Scientist: This site mixes greasy helix and strand surfaces with histidines and charges of both signs. How does a nanobody cover the nonpolar parts while satisfying the polar ones? The target is a DUF6968 family protein from an unclassified Undibacterium, possibly just one domain.

Target: MNNFLIERRWYAVSPDGVGADLSLSIAAPIKDHIDWGCAVSLGILDSHPSRIYGIDSWHAVQMAMSFIALRVRHFSETGWLFYWDKDGNPATPDDLITSGLSKSICSD

Starting nanobody: DVQLQASGGGSVQAGGSLRLSCVASQNISRMLMLGWYRQVPGSQRERVALISLLRINYAGSVEGRFTISRDNAKNSIYLQMNNLKPEDSAVYYCRASGRGDYWGQGTQVTVSS

Backbone model:
């Protein structure tokens, strides 16, 4: 059961210029005997479902977010463009992680 | 589809060393998690050592004695096991996980007193 709890909605444009809504999603981490797993959806970017593992629920979510960011970077390098919405406000793989932004806010 | 082949197991006296190897049929450089797990018959499989994007983790019982490593050029994962104890006896399985989740067939380690 994929009960997605964490979602980022963007607008994506393929290398061929075709635009569509994009949903990037992470389901609640579930313990699978030894490790914790999060189901991850990359929406239109990759129809193959993925389960990303970590040593506890916190780590599994960290790994899932990192996986999505790395995959989005890959698609960006192949010519995909990402926007927060159809108004064309650009989005980047760094918007899927908070390390740089959180550090700046905390420092100030 | 990635296939993992584990090897390097065998019998050794307590205090001895073994090095386990795991060779992947395809590139592992983009795998998010590489690890070694072990299982004694009749018991649940347990995590021994893990390389992830964020950290390397060891089970408390093996910390300081075991070292996990990777060689992306050889598509290989290793477990150096030093100062082996009888309680380390188990079948050891390698794992590579990311977009897919793959397990090796296992290699037997037997440590005698």
């Amino acid at each position: 059961m994929n009960n997605f709890l964490i979602e980022r909605r963007w607008y994506a444009v393929s290398p061929d210029g075709v635009g569509a809504d994009l949903s990037l999603s992470i389901a609640a981490p579930i313990k699978d005997h030894i490790d914790w797993g999060c189901a991850v959806s990359l929406g239109i970017l990759d129809s193959h479902p993925s389960r990303i593992y970590g040593i506890d629920s916190w780590h599994a979510v960290q790994m899932a977010m990192s996986f999505i960011a790395l995959r989005v970077r890959h698609f960006s390098e192949t010519g995909w463009l990402f926007y927060w919405d159809k108004d064309g406000n650009p989005a980047t793989p760094d918007d899927l992680i908070t390390s740089g932004l959180s550090k700046s806010i905390c420092s100030d | 589809d990635v296939q993992l082949q584990a090897s390097g197991g065998g019998s050794v006296q307590a205090g001895g060393s073994l090095r386990l190897s795991c060779v992947a049929s395809q590139n592992i450089s983009r795998m998010l998690m590489l690890g070694w797990y072990r299982q004694v018959p009749g018991s649940q499989r347990e995590r021994v050592a893990l390389i992830s994007l964020l950290r390397i983790n060891y089970a408390g019982s093996v910390e300081g004695r075991f070292t996990i490593s990777r060689d992306n050029a050889k598509n290989s994962i290793y477990l150096q096991m030093n100062n082996l104890k009888p309680e380390d006896s188990a079948v050891y399985y390698c794992r590579a996980s990311g977009r897919g989740d793959y397990w090796g067939q296992g290699t037997q380690v037997t440590v005698s007193s």

Colleague: All structures and outcomes here are computed, with no experimental test. Numbering runs sequentially along each chain, not by an antibody scheme. Initially, the binder's CDR1 and CDR2 loops meet a target helix bearing His59, Met63 and Phe67, while its Tyr37, Arg47 and Arg95 engage target Asp35. Each trial edits the binder and is compared with the reference, the best design so far.

Scientist: What does Leu32Tyr + Arg99Tyr + Asp101Gly do?

Colleague: It is expected to hurt. No reliable pose emerges, so the new contacts are unknown. It risks Leu32's packing on target Ile52 and Phe67, CDR3 Arg99's salt bridge to target Asp46, and Asp101's contact with target Tyr53.

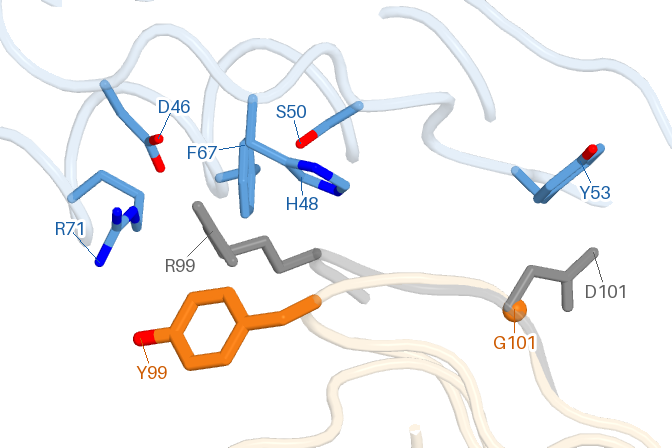
Arg99Tyr + Asp101Gly overlaid on the earlier pose near target Asp46, Tyr53 and Phe67, with old side chains gray, new ones orange and target residues blue. Here and below, any dashes link polar atoms that lie close in one sampled model; the text follows the consensus of the predictions, so the two can differ.

Scientist: And Met33Leu + Arg55Leu?

Colleague: This pair is predicted to be advantageous and becomes the reference. In CDR1, Leu33 keeps methionine's contact with target Tyr53. In CDR2, arginine only grazed target Ile55 and His59, whereas Leu55 packs against both, and neighboring binder residues join in. That patch probably suits a nonpolar side chain, though neither edit is isolated.

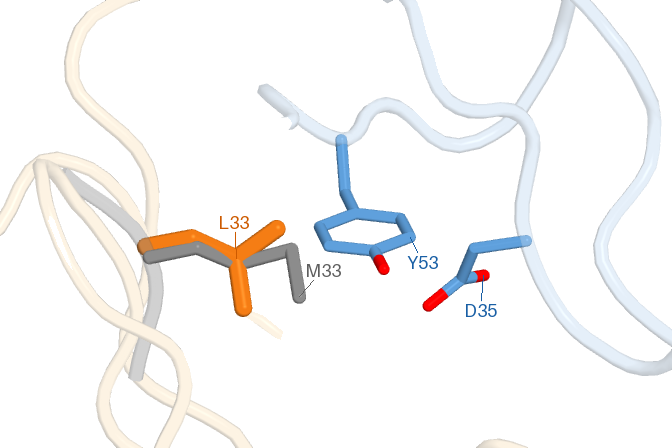
Met33Leu beside target Asp35 and Tyr53.

Scientist: How about Leu34Val + Ser52Ala?

Colleague: They are expected to help, and both carry forward. Binder position 34 has no stable target contact either way. Ala52 gives up serine's hydrogen bond to target His59 but stays against target Met63. Binder Leu32 gains target Leu70, while binder Leu54 loses its contacts. These shifts leave the benefit unexplained.

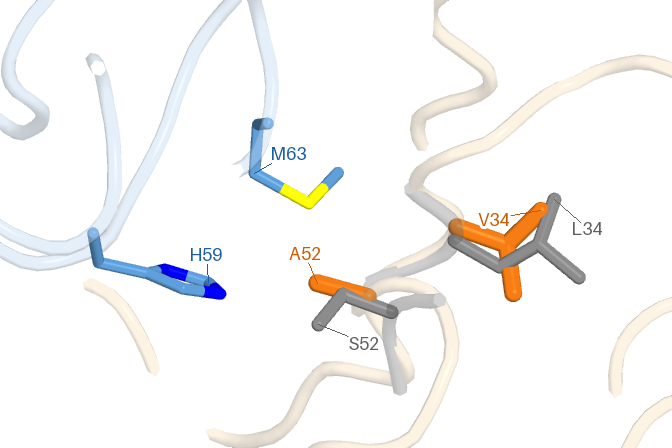
Ser52Ala + Leu34Val with target His59 and Met63.

Scientist: What happens with Leu50Lys + Leu55Lys?

Colleague: The prediction is severe damage, with no dependable pose. Both leucines rest on target Ile55, and placing charges against that hydrocarbon plausibly costs them water without offering a partner.

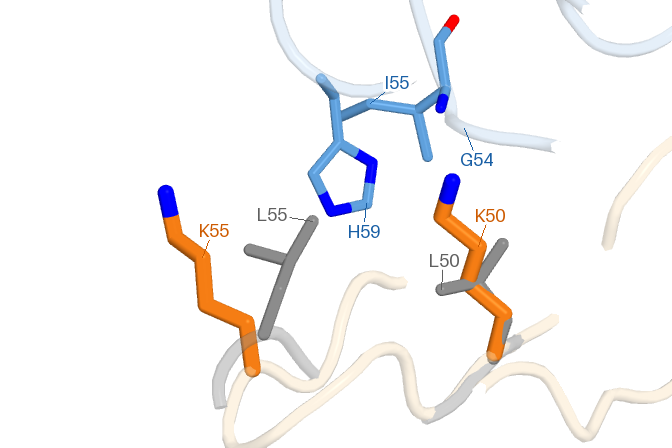
Leu50Lys + Leu55Lys overlaid on the earlier pose near target Ile55 and His59.

Scientist: And Leu32Phe + Leu53Ile + Leu55Ser?

Colleague: These are expected to hurt badly, and the binder cannot be placed with confidence. The three leucines cover target Ile55, His59, Met63, Phe67 and Leu70. Changing their size, branching and polarity together may spoil that fit.

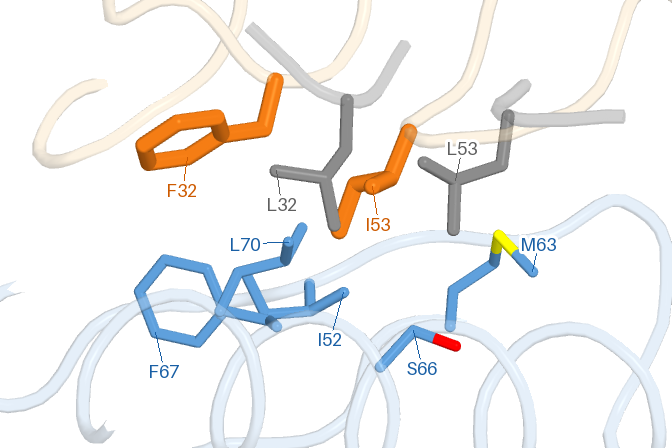
Leu32Phe + Leu53Ile near target Met63, Phe67 and Leu70.

Scientist: What of Leu32Phe + Gly98Leu?

Colleague: That is predicted to be very damaging. Phe32 keeps leucine's partners and adds target Ser66, and Leu98 packs on target Phe67, which glycine only brushed. But binder Arg99 loses its packing on target His48 and its backbone hydrogen bond to target Ser50. The added bulk may displace CDR3.

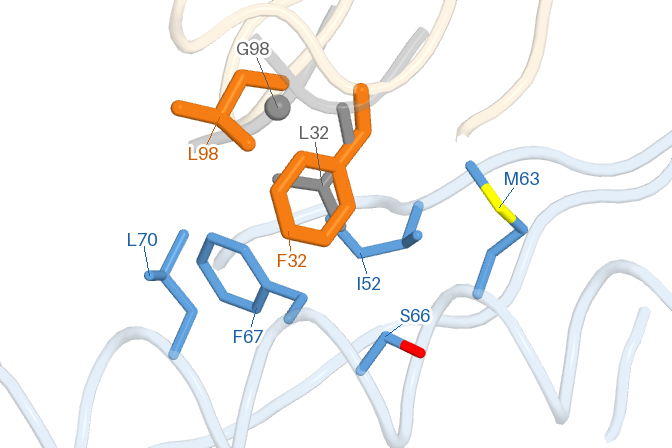
Leu32Phe + Gly98Leu with target Met63, Ser66, Phe67 and Leu70.

Scientist: How does Arg30Asn + Asp101Gly fare?

Colleague: It is expected to hurt considerably. Asn30 loses arginine's faint contact with target His74, and Gly101 hardly reaches target Tyr53. Despite some new contacts elsewhere, the backbone bond to target Ser50 goes too. Asp101 may help hold CDR3 in place, although it never changes alone.

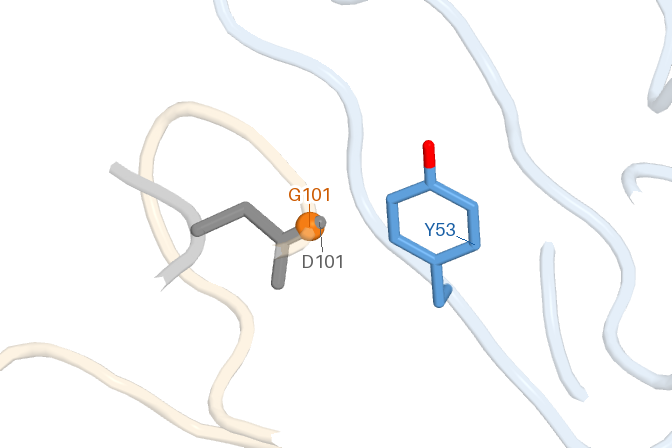
Asp101Gly beside target Tyr53.

Scientist: And Asn57Tyr + Arg99Ala + Gly100Asp?

Colleague: Together they are predicted to be advantageous, giving a new reference. Ala99 sacrifices the salt bridge to target Asp46 but removes a positive charge near target Arg71, while still contacting target Ser50 and Phe67. Asp100 hydrogen-bonds to target His48, where glycine made no lasting contact. Tyr57 touches target Ile55 less than asparagine did. Better charge matching is a plausible explanation, but the credit is shared.

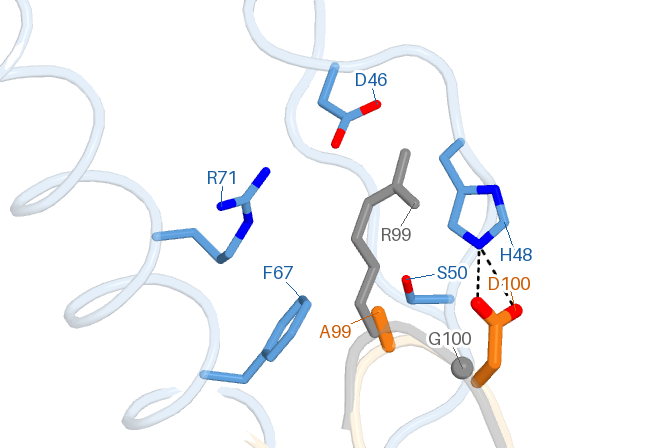
Arg99Ala + Gly100Asp among target Asp46, His48, Ser50, Phe67 and Arg71.

Scientist: What about Arg30Leu + Ala52Leu + Arg95Trp?

Colleague: Heavy damage is predicted, and no trustworthy pose results. Leu30 removes another charge near target Arg71, but tryptophan cannot reproduce Arg95's salt bridge to target Asp35, and Leu52 may crowd target Met63.

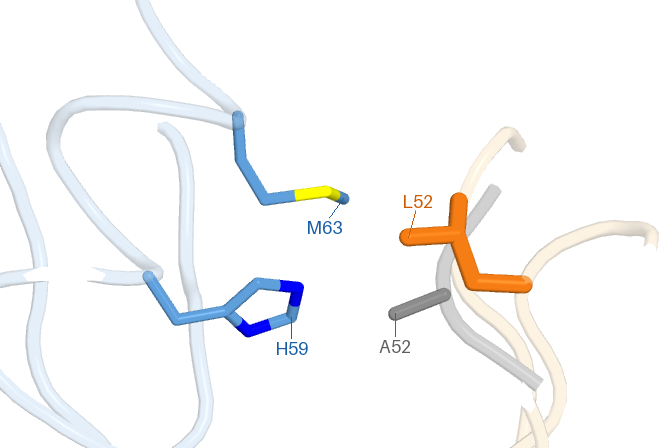
Ala52Leu overlaid on the earlier pose near target His59 and Met63.

Scientist: And Ala52Gly + Leu53Ala + Gly98Leu?

Colleague: They are expected to hurt greatly, leaving the pose uncertain. Two edits trim side chains that cover target Met63. Leu98 now features in two much poorer designs, suggesting limited room there without proving it.

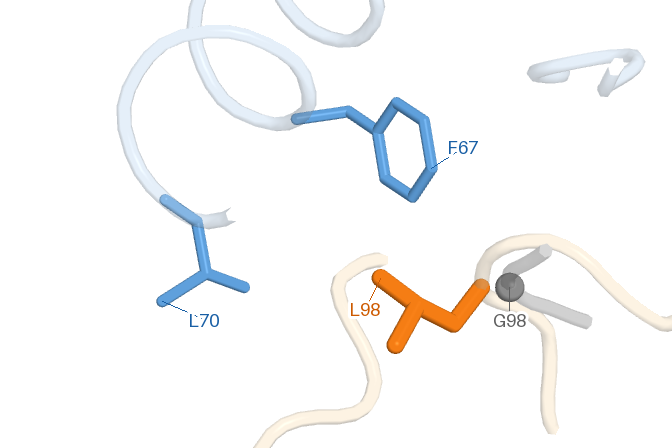
Gly98Leu near target Phe67 and Leu70.

Scientist: What does Leu50Phe + Leu53Phe do?

Colleague: It is predicted to be strongly damaging. Phe50 packs on target Ile55, which leucine now only skims, and Phe53 reaches target Ser66 as well as Met63. However, binder Leu55 loses target Ile55, so one ring may simply displace an existing contact.

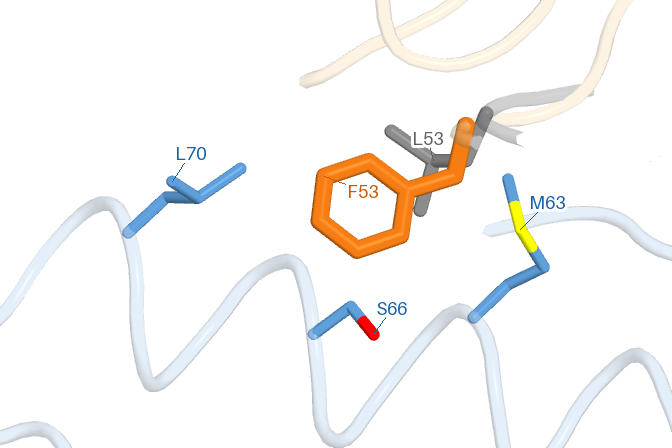
Leu53Phe with target Met63, Ser66 and Leu70.

Scientist: And Leu53Phe + Asp100Ser?

Colleague: This is expected to hurt. Ser100 retains the hydrogen bond to target His48, without the charge. Phe53 again adds target Ser66, while binder Leu32 shifts from target Met63 to Leu70. Either that shift or the lost charge could be responsible.

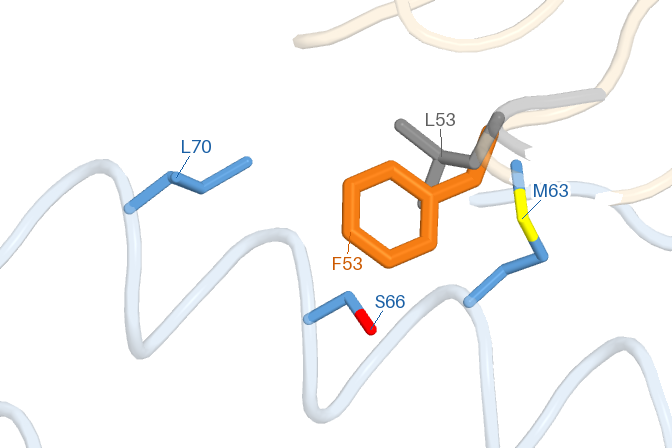
Leu53Phe beside target Met63, Ser66 and Leu70.

Scientist: How about Leu32Gly + Leu50Thr?

Colleague: Predictions make it highly damaging. Gly32 loses target Phe67 and scarcely meets Met63, and Thr50 gives up leucine's light contacts with target Asp35 and Ile55. Nonpolar surface is probably left uncovered.

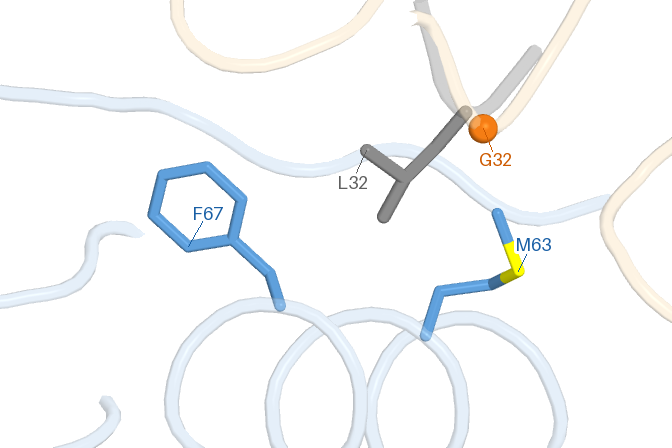
Leu32Gly near target Met63 and Phe67.

Scientist: What happens with Leu33Tyr + Leu50Tyr?

Colleague: The pair is expected to hurt substantially. Tyr33 only grazes target Tyr53, where leucine packed. Tyr50 reaches target Ile55 and His59, but binder Leu55 loses target Ile55, as it did with Phe50, and the backbone bond to target Ser50 disappears. The rings may be too large.

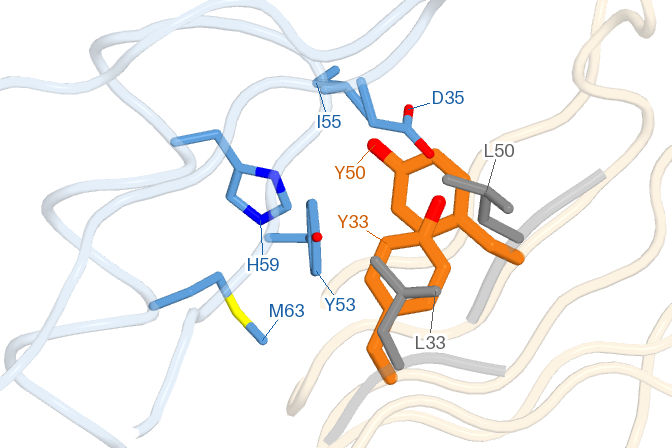
Leu33Tyr + Leu50Tyr with target Asp35, Tyr53, Ile55, His59 and Met63.

Scientist: And Leu55Gly + Tyr57Phe?

Colleague: That is predicted to be damaging. Phe57 brushes target Ile55 just as tyrosine does, while Gly55 abandons target Ile55 and His59. The missing leucine seems the likelier cause, though binder Leu32 also leaves target Met63.

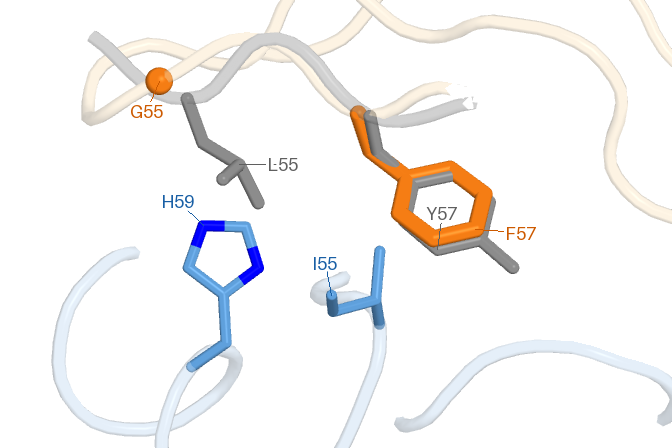
Leu55Gly + Tyr57Phe near target Ile55 and His59.

Scientist: What about Leu55Ile + Arg95Lys?

Colleague: These are expected to hurt markedly. The binder's new isoleucine keeps target His59 but loses target Ile55. Lys95 preserves the salt bridge to target Asp35 but not the packing on target Tyr53, and binder Leu32 loses target Met63. Shape apparently matters beyond charge and greasiness, perhaps because arginine's flat end suits an aromatic neighbor.

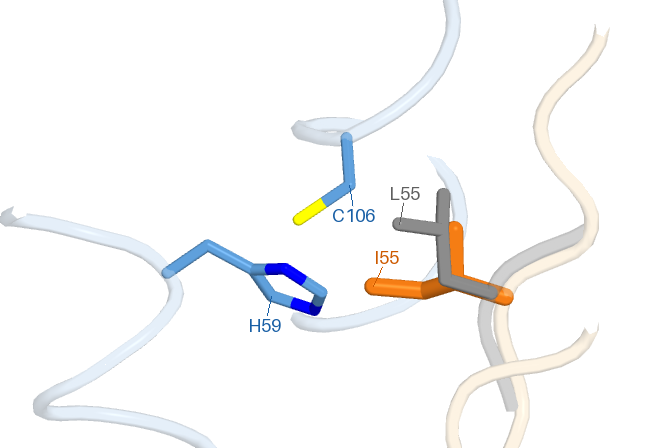
Leu55Ile near target His59 and Cys106, with the old binder overlaid on the new pose.

Scientist: Which design comes out best overall?

Colleague: The one carrying Met33Leu + Leu34Val + Ser52Ala + Arg55Leu + Asn57Tyr + Arg99Ala + Gly100Asp. It is predicted to be far better than the start, with a confidently modelled interface.

Final nanobody: DVQLQASGGGSVQAGGSLRLSCVASQNISRMLLVGWYRQVPGSQRERVALIALLLIYYAGSVEGRFTISRDNAKNSIYLQMNNLKPEDSAVYYCRASGADDYWGQGTQVTVSS

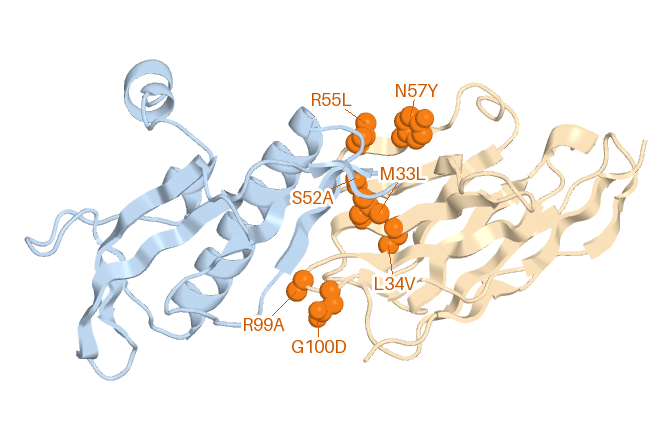
The whole final complex, with the target pale blue, the binder pale orange and side chains that differ from the start as orange spheres.

Scientist: So what does this target want from a binder?

Colleague: The predictions favor moderately sized nonpolar side chains: binder Leu32, Ala52 and Leu53 over the helix at target Met63 and Phe67, Leu55 on target Ile55 and His59, and Leu33 on target Tyr53. They favor keeping binder Tyr37, Arg47 and Arg95 around target Asp35. In CDR3, the preferred combination has Gly98, a small Ala99 whose backbone bonds to target Ser50, Asp100 facing target His48, and Asp101 against target Tyr53.

They disfavor aromatic rings at binder positions 32, 33, 50 and 53, positive charge against target Ile55, and trimming the contacting leucines. Since every edit comes with others, these preferences are inferences from combinations.